# Mutating a minibinder against a Crp/Fnr family regulator

The starting design is a 63-residue minibinder with three helices, modelled against a Crp/Fnr family transcriptional regulator from the Bacteroidota/Chlorobiota group.

Target: MIVFDQYIKALLPTISENELQIFKSAGEFLKLRRKEKILTEGAIFSAKIYVQNGLLRNYSISDNGQEHIMKFTDAGSWTTDPESFYGGTPSKYNIEAIENSELILFEKEKFESLKTEIPIINALTESIISSTAQLNQNRLLLNLSATPEEKYIDFIQQYADIFPRIPMHMIASYLGISRETLTRVRQNLLVGR

Starting binder: MDLGKFLLSISDEQLEEMIEEAAREEARQLKAAGYSDEEVEELTERLKEDLRYAAELIKINYF

In silico complex, binder last:
Amino acid sequence: MIVFDQYIKALLPTISENELQIFKSAGEFLKLRRKEKILTEGAIFSAKIYVQNGLLRNYSISDNGQEHIMKFTDAGSWTTDPESFYGGTPSKYNIEAIENSELILFEKEKFESLKTEIPIINALTESIISSTAQLNQNRLLLNLSATPEEKYIDFIQQYADIFPRIPMHMIASYLGISRETLTRVRQNLLVGR
Amino acid sequence: MDLGKFLLSISDEQLEEMIEEAAREEARQLKAAGYSDEEVEELTERLKEDLRYAAELIKINYF
Repeated sequence: MIVFDQYIKALLPTISENELQIFKSAGEFLKLRRKEKILTEGAIFSAKIYVQNGLLRNYSISDNGQEHIMKFTDAGSWTTDPESFYGGTPSKYNIEAIENSELILFEKEKFESLKTEIPIINALTESIISSTAQLNQNRLLLNLSATPEEKYIDFIQQYADIFPRIPMHMIASYLGISRETLTRVRQNLLVGR
Repeated sequence: MDLGKFLLSISDEQLEEMIEEAAREEARQLKAAGYSDEEVEELTERLKEDLRYAAELIKINYF
């Protein structure tokens, strides 16, 4: 669990208590049970989600029922559907709880108003954008050049705190490799192969 | 400069047109470099798949 106040004070140490209370008051607390969706594909989603506790995934389902997982989000991190959020269009993705989760939702209009009213929030946005760009660059390089073994090793290192909480078939979907390939890779690494 | 914002501002059809144009330009360069028609087709189809994945990754992680 990473309580919102602790998260904001760590990233924005000069934020005033008044500004912090205004920021918090714009959020709506929500509990989501394991396997519940906060976004179903086709719906318009106009909120940013802070995860205080739990674990979420963003994924699509192909015509044959195969899941394609694009993102995992754990405590202390944010998610949304940016195309739907910024464009007001039906989402291509589902957002679903992998575990019981505690979320804080910030509706688009409220969040944009906060950035104007409390300019230091832009530093939060810049920090998130910068770290996301580094993660995107790493994922693109891995997709272009990495073996399944290298992808799995990178995943364990990058997501050390959450990888044991994620079912193997979801890890395989996220890495873009078959479940059989992931099973073989994991066996080889665990027994020194 | 803000590639995520740009990608979010265009339609799927516009993005696909941009990807196809990039592939056509790459095909021209590969042909000029002496690659066979089969090699050109394979390499440009892979380029399009990579560009589609990159666009989705950048968009889904935009904040």

The binder lays its third helix across the target's Met70 and a helical stretch from Thr132 to Leu144. Its tail, Tyr62 and Phe63, rests among largely hydrophobic side chains, while its Leu8 touches the target's Pro82 and Glu83.

All structures and binding changes here are computer predictions, not measurements. Each step mutates the incumbent, the best design so far, and is compared with it.

## Step 1: L57K

The binder's Leu57, in helix 3, lies against the target's Met70, Asn136, Arg139 and Leu140. What does lysine do here?

Predicted affinity is higher, and L57K is kept. Lys57 still touches Met70, but now reaches the target's Tyr174 and hydrogen-bonds to its backbone. A long chain with a polar tip seems suited to spanning these sites. Nearby contacts shift too, with the binder's Leu51 meeting the target's Leu144 and its Asn61 losing a hydrogen bond to Asn136.

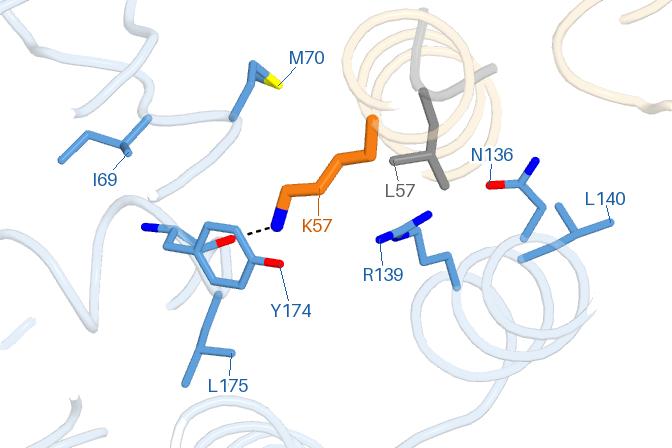
L57K near the target's Met70 and Tyr174, with the old side chain gray, the new one orange and target residues blue. These views use one predicted model apiece and draw its polar contacts as dashes; a bond that most other predictions lack is treated as absent in the text.

## Step 2: Q29R/D50N

The binder's Gln29, in helix 2, has no lasting target contact, and Asp50, in helix 3, only grazes the target's Asn143 and Leu144. Do arginine and asparagine make a difference?

The pair is predicted to be helpful and carries forward. Asn50 settles against Asn143 and hydrogen-bonds to its backbone, while Arg29 makes no steady contact. An amide can donate a hydrogen bond where a carboxylate cannot, making D50N the likelier contributor, though neither mutation is tested alone.

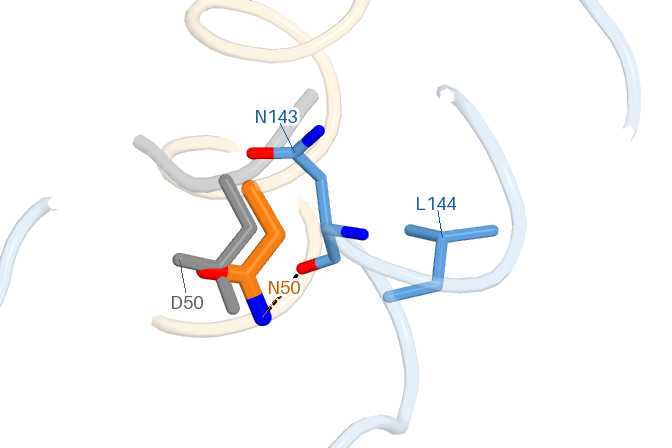
D50N beside the target's Asn143 and Leu144.

## Step 3: Y53F/K57I

The binder's Tyr53, in helix 3, touches the target's Met70 and Asn143 and hydrogen-bonds to the backbone of Ser173 and Tyr174. Lys57 also bonds to Tyr174. How do nonpolar replacements fare?

They are far inferior by the score, with no reliable binding pose. Neither new side chain can hydrogen-bond, so losing both links to this backbone is a plausible cause.

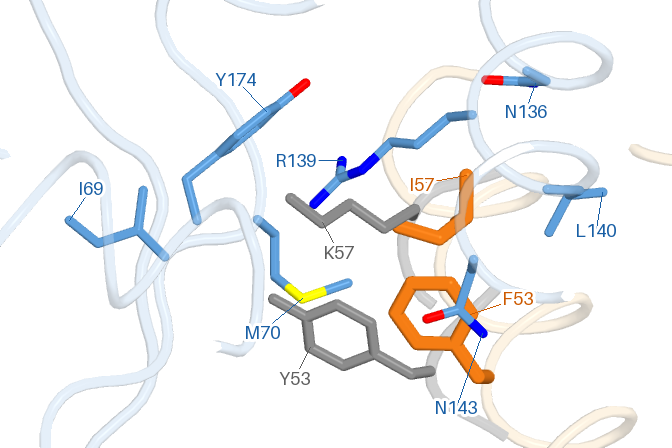
Y53F/K57I with the target's Met70, Asn143 and Tyr174.

## Step 4: I58T

The binder's Ile58, in helix 3, rests on the target's Asn136 and Arg139. Does a smaller, polar threonine suit these neighbours?

Predicted affinity is lower. Thr58 keeps touching Asn136 and gains a backbone hydrogen bond with it, but loses Arg139, as does the binder's Asn61. Tyr53 also loses its bond to the target's Ser173. Isoleucine's extra bulk probably helps seat the helix against Arg139.

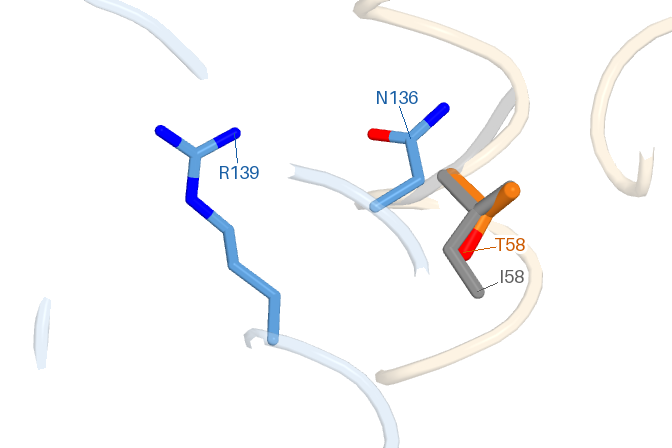
I58T beside the target's Asn136 and Arg139.

## Step 5: Y53F/K57L

The binder's Tyr53 and Lys57 both touch the target's Met70 and bond to the Tyr174 backbone. What if phenylalanine is paired with the original leucine at 57?

This is predicted to be very harmful, and the binder cannot be placed with confidence. Leucine is compatible with binding in the starting model, so the trouble may again be the joint loss of polar groups.

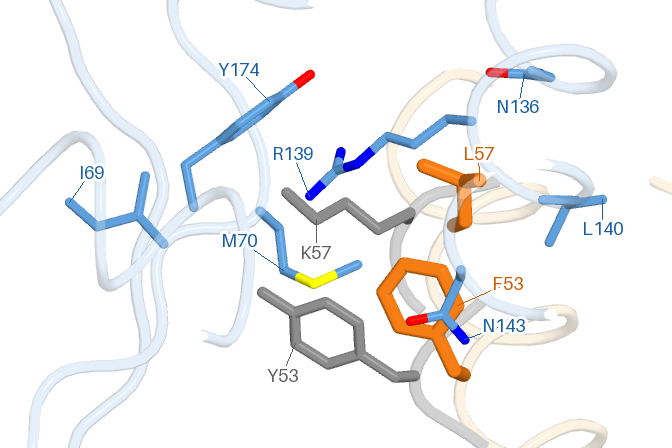
Y53F/K57L near the target's Met70, Asn143 and Tyr174.

## Step 6: N50L/I58T

The binder's Asn50 bonds to the backbone of the target's Asn143, and Ile58 contacts Asn136 and Arg139. What comes of leucine and threonine together?

Predicted affinity is far lower, and no dependable pose emerges. I58T alone leaves the binder docked, so removing the Asn50 amide probably compounds the damage.

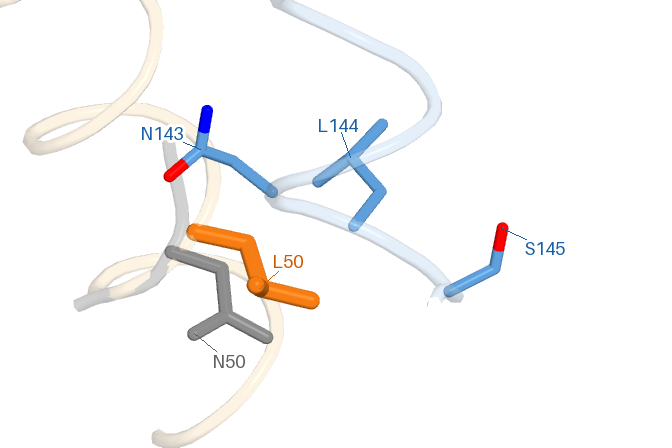
N50L, with the variant laid onto the earlier pose, near the target's Asn143, Leu144 and Ser145.

## Step 7: L3V/N50Q

The binder's Leu3, in helix 1, just brushes the target's Asn136, while Asn50 bonds to Asn143. Can a shorter hydrophobe and a longer amide stand in?

The variant is inferior by the score. Val3 and Gln50 only skim the target's Gln137 and Leu144 respectively, and the binder's Ile58 loses Arg139. Glutamine may be too long to make the Asn143 bond, although L3V could share the blame.

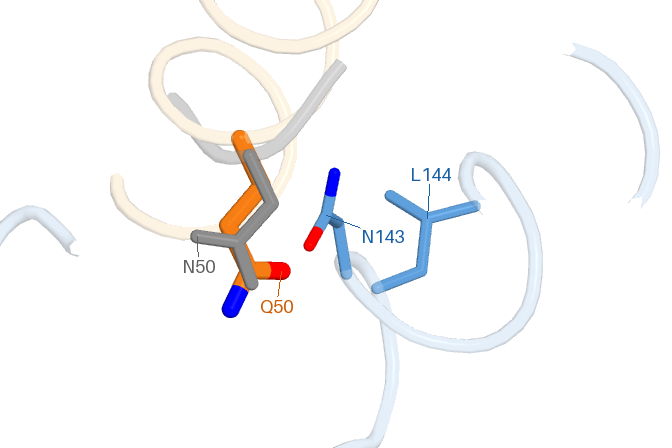
N50Q beside the target's Asn143 and Leu144.

## Step 8: K59Y/F63Y

The binder's Lys59, in helix 3, forms a salt bridge with the target's Glu83. Phe63 nestles among the target's Lys48, Trp78, Phe111, Thr125, Ile128 and Ile129. How does tyrosine do at both positions?

The pair is predicted to be severely harmful, leaving the pose uncertain. It removes the salt bridge and adds a hydroxyl to a ring in a mostly nonpolar pocket, and either could be responsible.

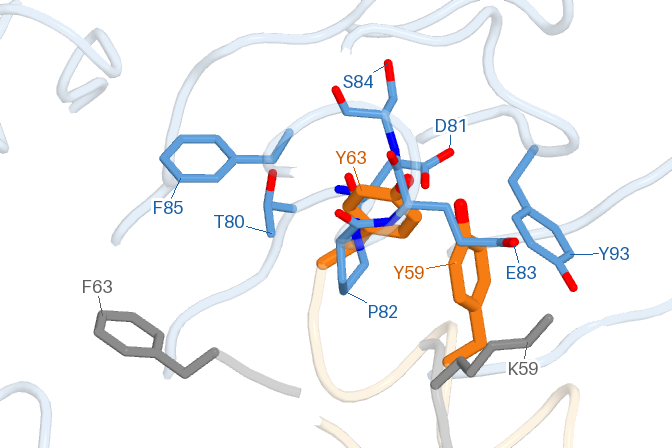
K59Y/F63Y, with the variant laid onto the earlier pose, near the target's Pro82, Glu83 and Tyr93.

## Step 9: I60L/Y62W

The binder's Ile60, late in helix 3, sits on the target's Asn58, Met70, Lys71 and Tyr93. Tyr62 lies against Pro82, Tyr86 and Ile129. Are leucine and tryptophan close enough substitutes?

Predicted affinity is much lower, and the binder docks differently. Leu60 trades isoleucine's partners for Glu83, while Trp62 keeps Pro82 and Tyr86 but loses Ile129. Shape seems to matter here beyond hydrophobicity, though the two effects cannot be separated.

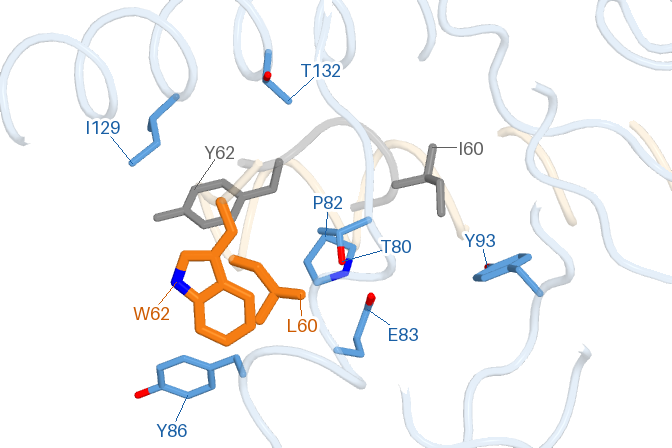
I60L/Y62W with the target's Pro82, Glu83, Tyr86, Tyr93 and Ile129.

## Step 10: Y53V/E56K

The binder's Tyr53 bonds to the backbone of the target's Ser173 and Tyr174. Glu56, a turn along, has a salt bridge to the target's Lys92 and a hydrogen bond to Tyr93, but lies near the like-charged Glu83. What follows from shrinking one and reversing the other's charge?

The result is superior by the score and becomes the incumbent. Val53 hardly reaches the target's Asn143, and Lys56 lies against Met70. Relief of repulsion from Glu83 may outweigh the lost bonds, though neither mutation is isolated. Tyr53 appears dispensable, at least with lysines at 56 and 57.

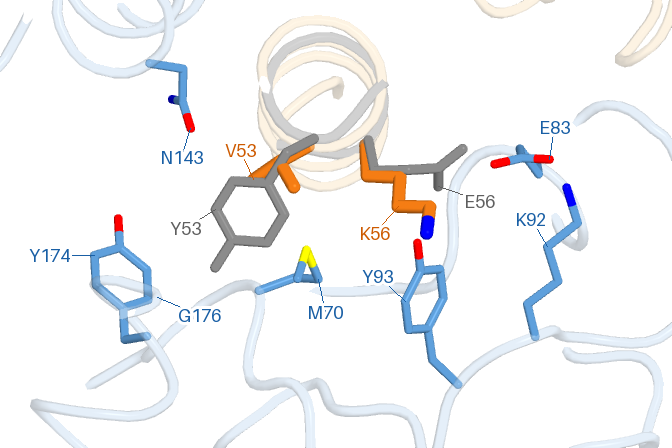
Y53V/E56K with the target's Met70, Glu83, Lys92, Tyr93 and Asn143.

## Step 11: L8F

The binder's Leu8, in helix 1, touches the target's Pro82 and Glu83. How does an aromatic ring compare?

It is predicted to be harmful. Phe8 keeps those partners and adds Tyr86, and the binder's Leu3 gains Asn136 and Leu140. However, Tyr62 and Phe63 both lose the target's Ile129, suggesting that the ring nudges the tail out of place.

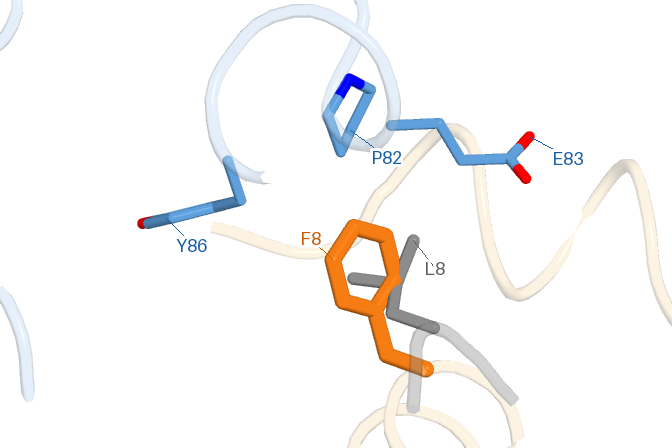
L8F beside the target's Pro82, Glu83 and Tyr86.

## Step 12: A54P/F63W

The binder's Ala54, in helix 3, meets the target's Leu140 and Asn143, while Phe63 occupies the pocket by Trp78 and Phe111. What do proline and tryptophan bring?

Predicted affinity is drastically lower, without a trustworthy pose. Proline tends to disrupt helices and tryptophan may overfill the pocket, so both are suspects.

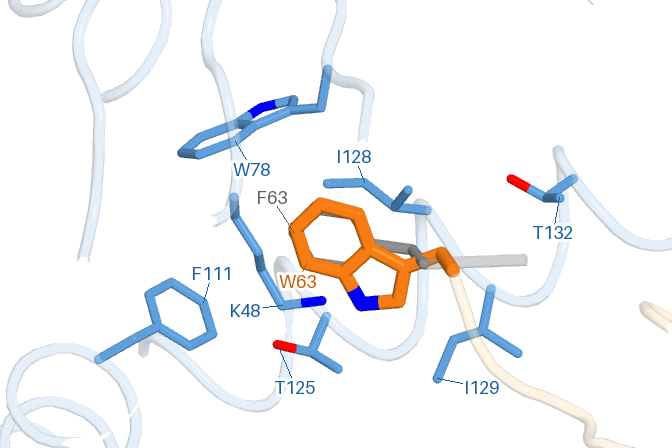
F63W among the target's Trp78, Phe111, Ile128 and Ile129.

## Step 13: A54Q

The binder's Ala54 presents only a methyl group to the target's Leu140 and Asn143. What happens with glutamine?

The variant is far inferior by the score. Gln54 keeps both contacts, but the binder's Asn50 no longer packs against Asn143, and Ile58 and Asn61 lose their packing with Arg139. The longer side chain probably props the helix away from the target.

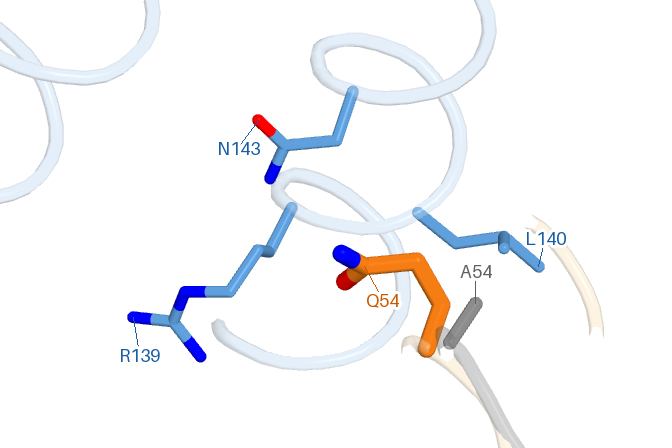
A54Q beside the target's Arg139, Leu140 and Asn143.

## Step 14: L3M/F63L

The binder's Leu3 is in glancing contact with the target's Asn136, while Phe63 sits against Trp78, Phe111 and their neighbours. Will methionine and leucine serve?

The pair is predicted to be strongly harmful and yields no convincing complex. Since position 3 is peripheral, an underfilled pocket at 63 is the likelier explanation, though it remains unproven.

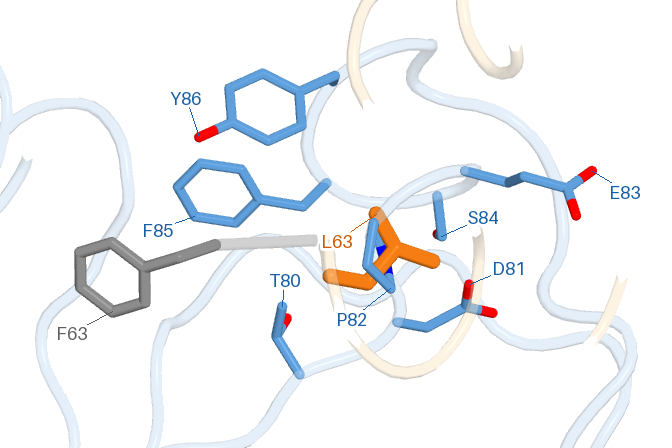
F63L, with the variant laid onto the earlier pose, near the target's Pro82, Phe85 and Tyr86.

## Step 15: I58F

The binder's Ile58 contacts the target's Asn136 and Arg139. How does a larger hydrophobe fare?

Predicted affinity is far lower. Phe58 keeps Asn136 but exchanges Arg139 for Gln137 and Leu140. The binder's Ala54 loses Leu140, and the Asn50 hydrogen bond moves from Asn143 to Leu144. The ring seems to displace the helix, and like threonine it misses Arg139.

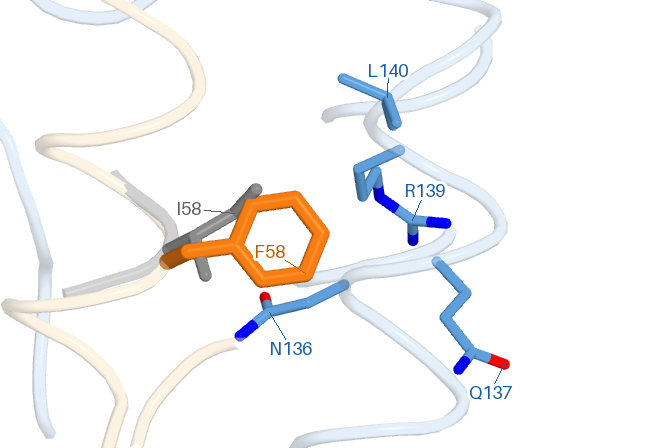
I58F with the target's Asn136, Gln137, Arg139 and Leu140.

## Step 16: G4K/K59N

The binder's Gly4, in helix 1, lightly touches the target's Asn136, and Lys59 pairs with Glu83. What is the effect of lysine at 4 and asparagine at 59?

The variant is greatly inferior by the score, and its placement is unresolved. Asparagine cannot keep the salt bridge, and lysine may crowd the space at position 4. Either could explain the result.

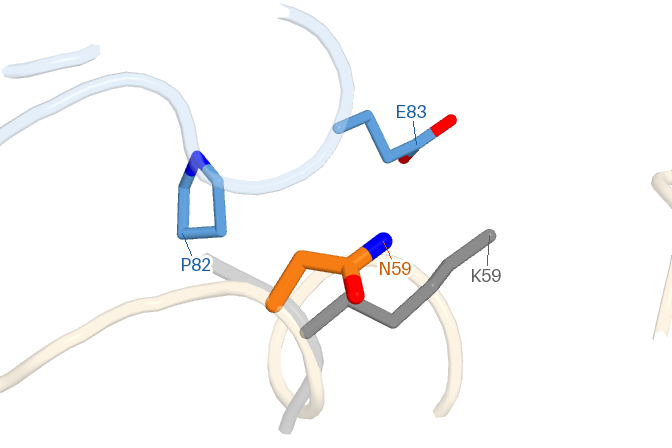
K59N, with the variant laid onto the earlier pose, near the target's Pro82 and Glu83.

## The final design

The best design overall comes from step 10 and carries Q29R/D50N/Y53V/E56K/L57K. It is far superior to the start by the score, with a confidently predicted interface.

Final binder: MDLGKFLLSISDEQLEEMIEEAAREEARRLKAAGYSDEEVEELTERLKENLRVAAKKIKINYF

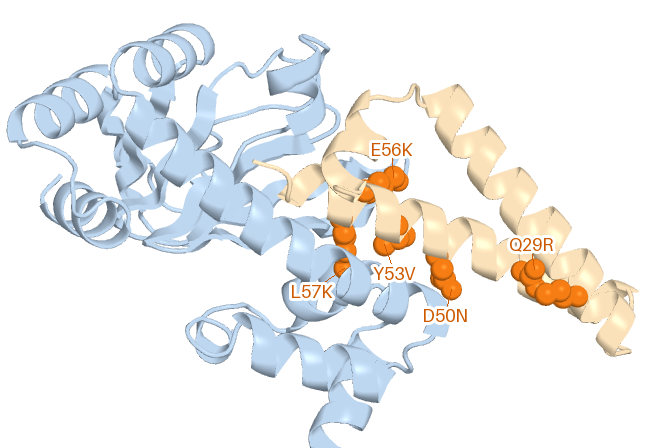
The final complex, with the target pale blue, the binder pale orange and side chains that differ from the start as orange spheres.

## What this target wants from a binder

Along the binder's third helix, the predictions favor a small alanine at 54 against the target's Leu140 and Asn143, and a medium-sized isoleucine at 58 against Asn136 and Arg139. They favor side chains that hydrogen-bond to the target's backbone, with Lys57 reaching Tyr174 and probably Asn50 reaching Asn143. Near the target's Glu83, they lean toward keeping Lys59 and replacing Glu56 with lysine, the latter tested only alongside Val53.

The binder's Ile60 covers the target's Met70 and Tyr93, Tyr62 lies on Pro82 and Tyr86, and Phe63 fills the pocket by Trp78 and Phe111. Every variant altering these hydrophobic residues is predicted to bind far more weakly, although each carries two mutations.

The predictions argue against extra bulk at binder positions 8, 54 and 58, threonine at 58, and making both 53 and 57 nonpolar. A new contact appears to be worth little when it costs neighbouring residues theirs.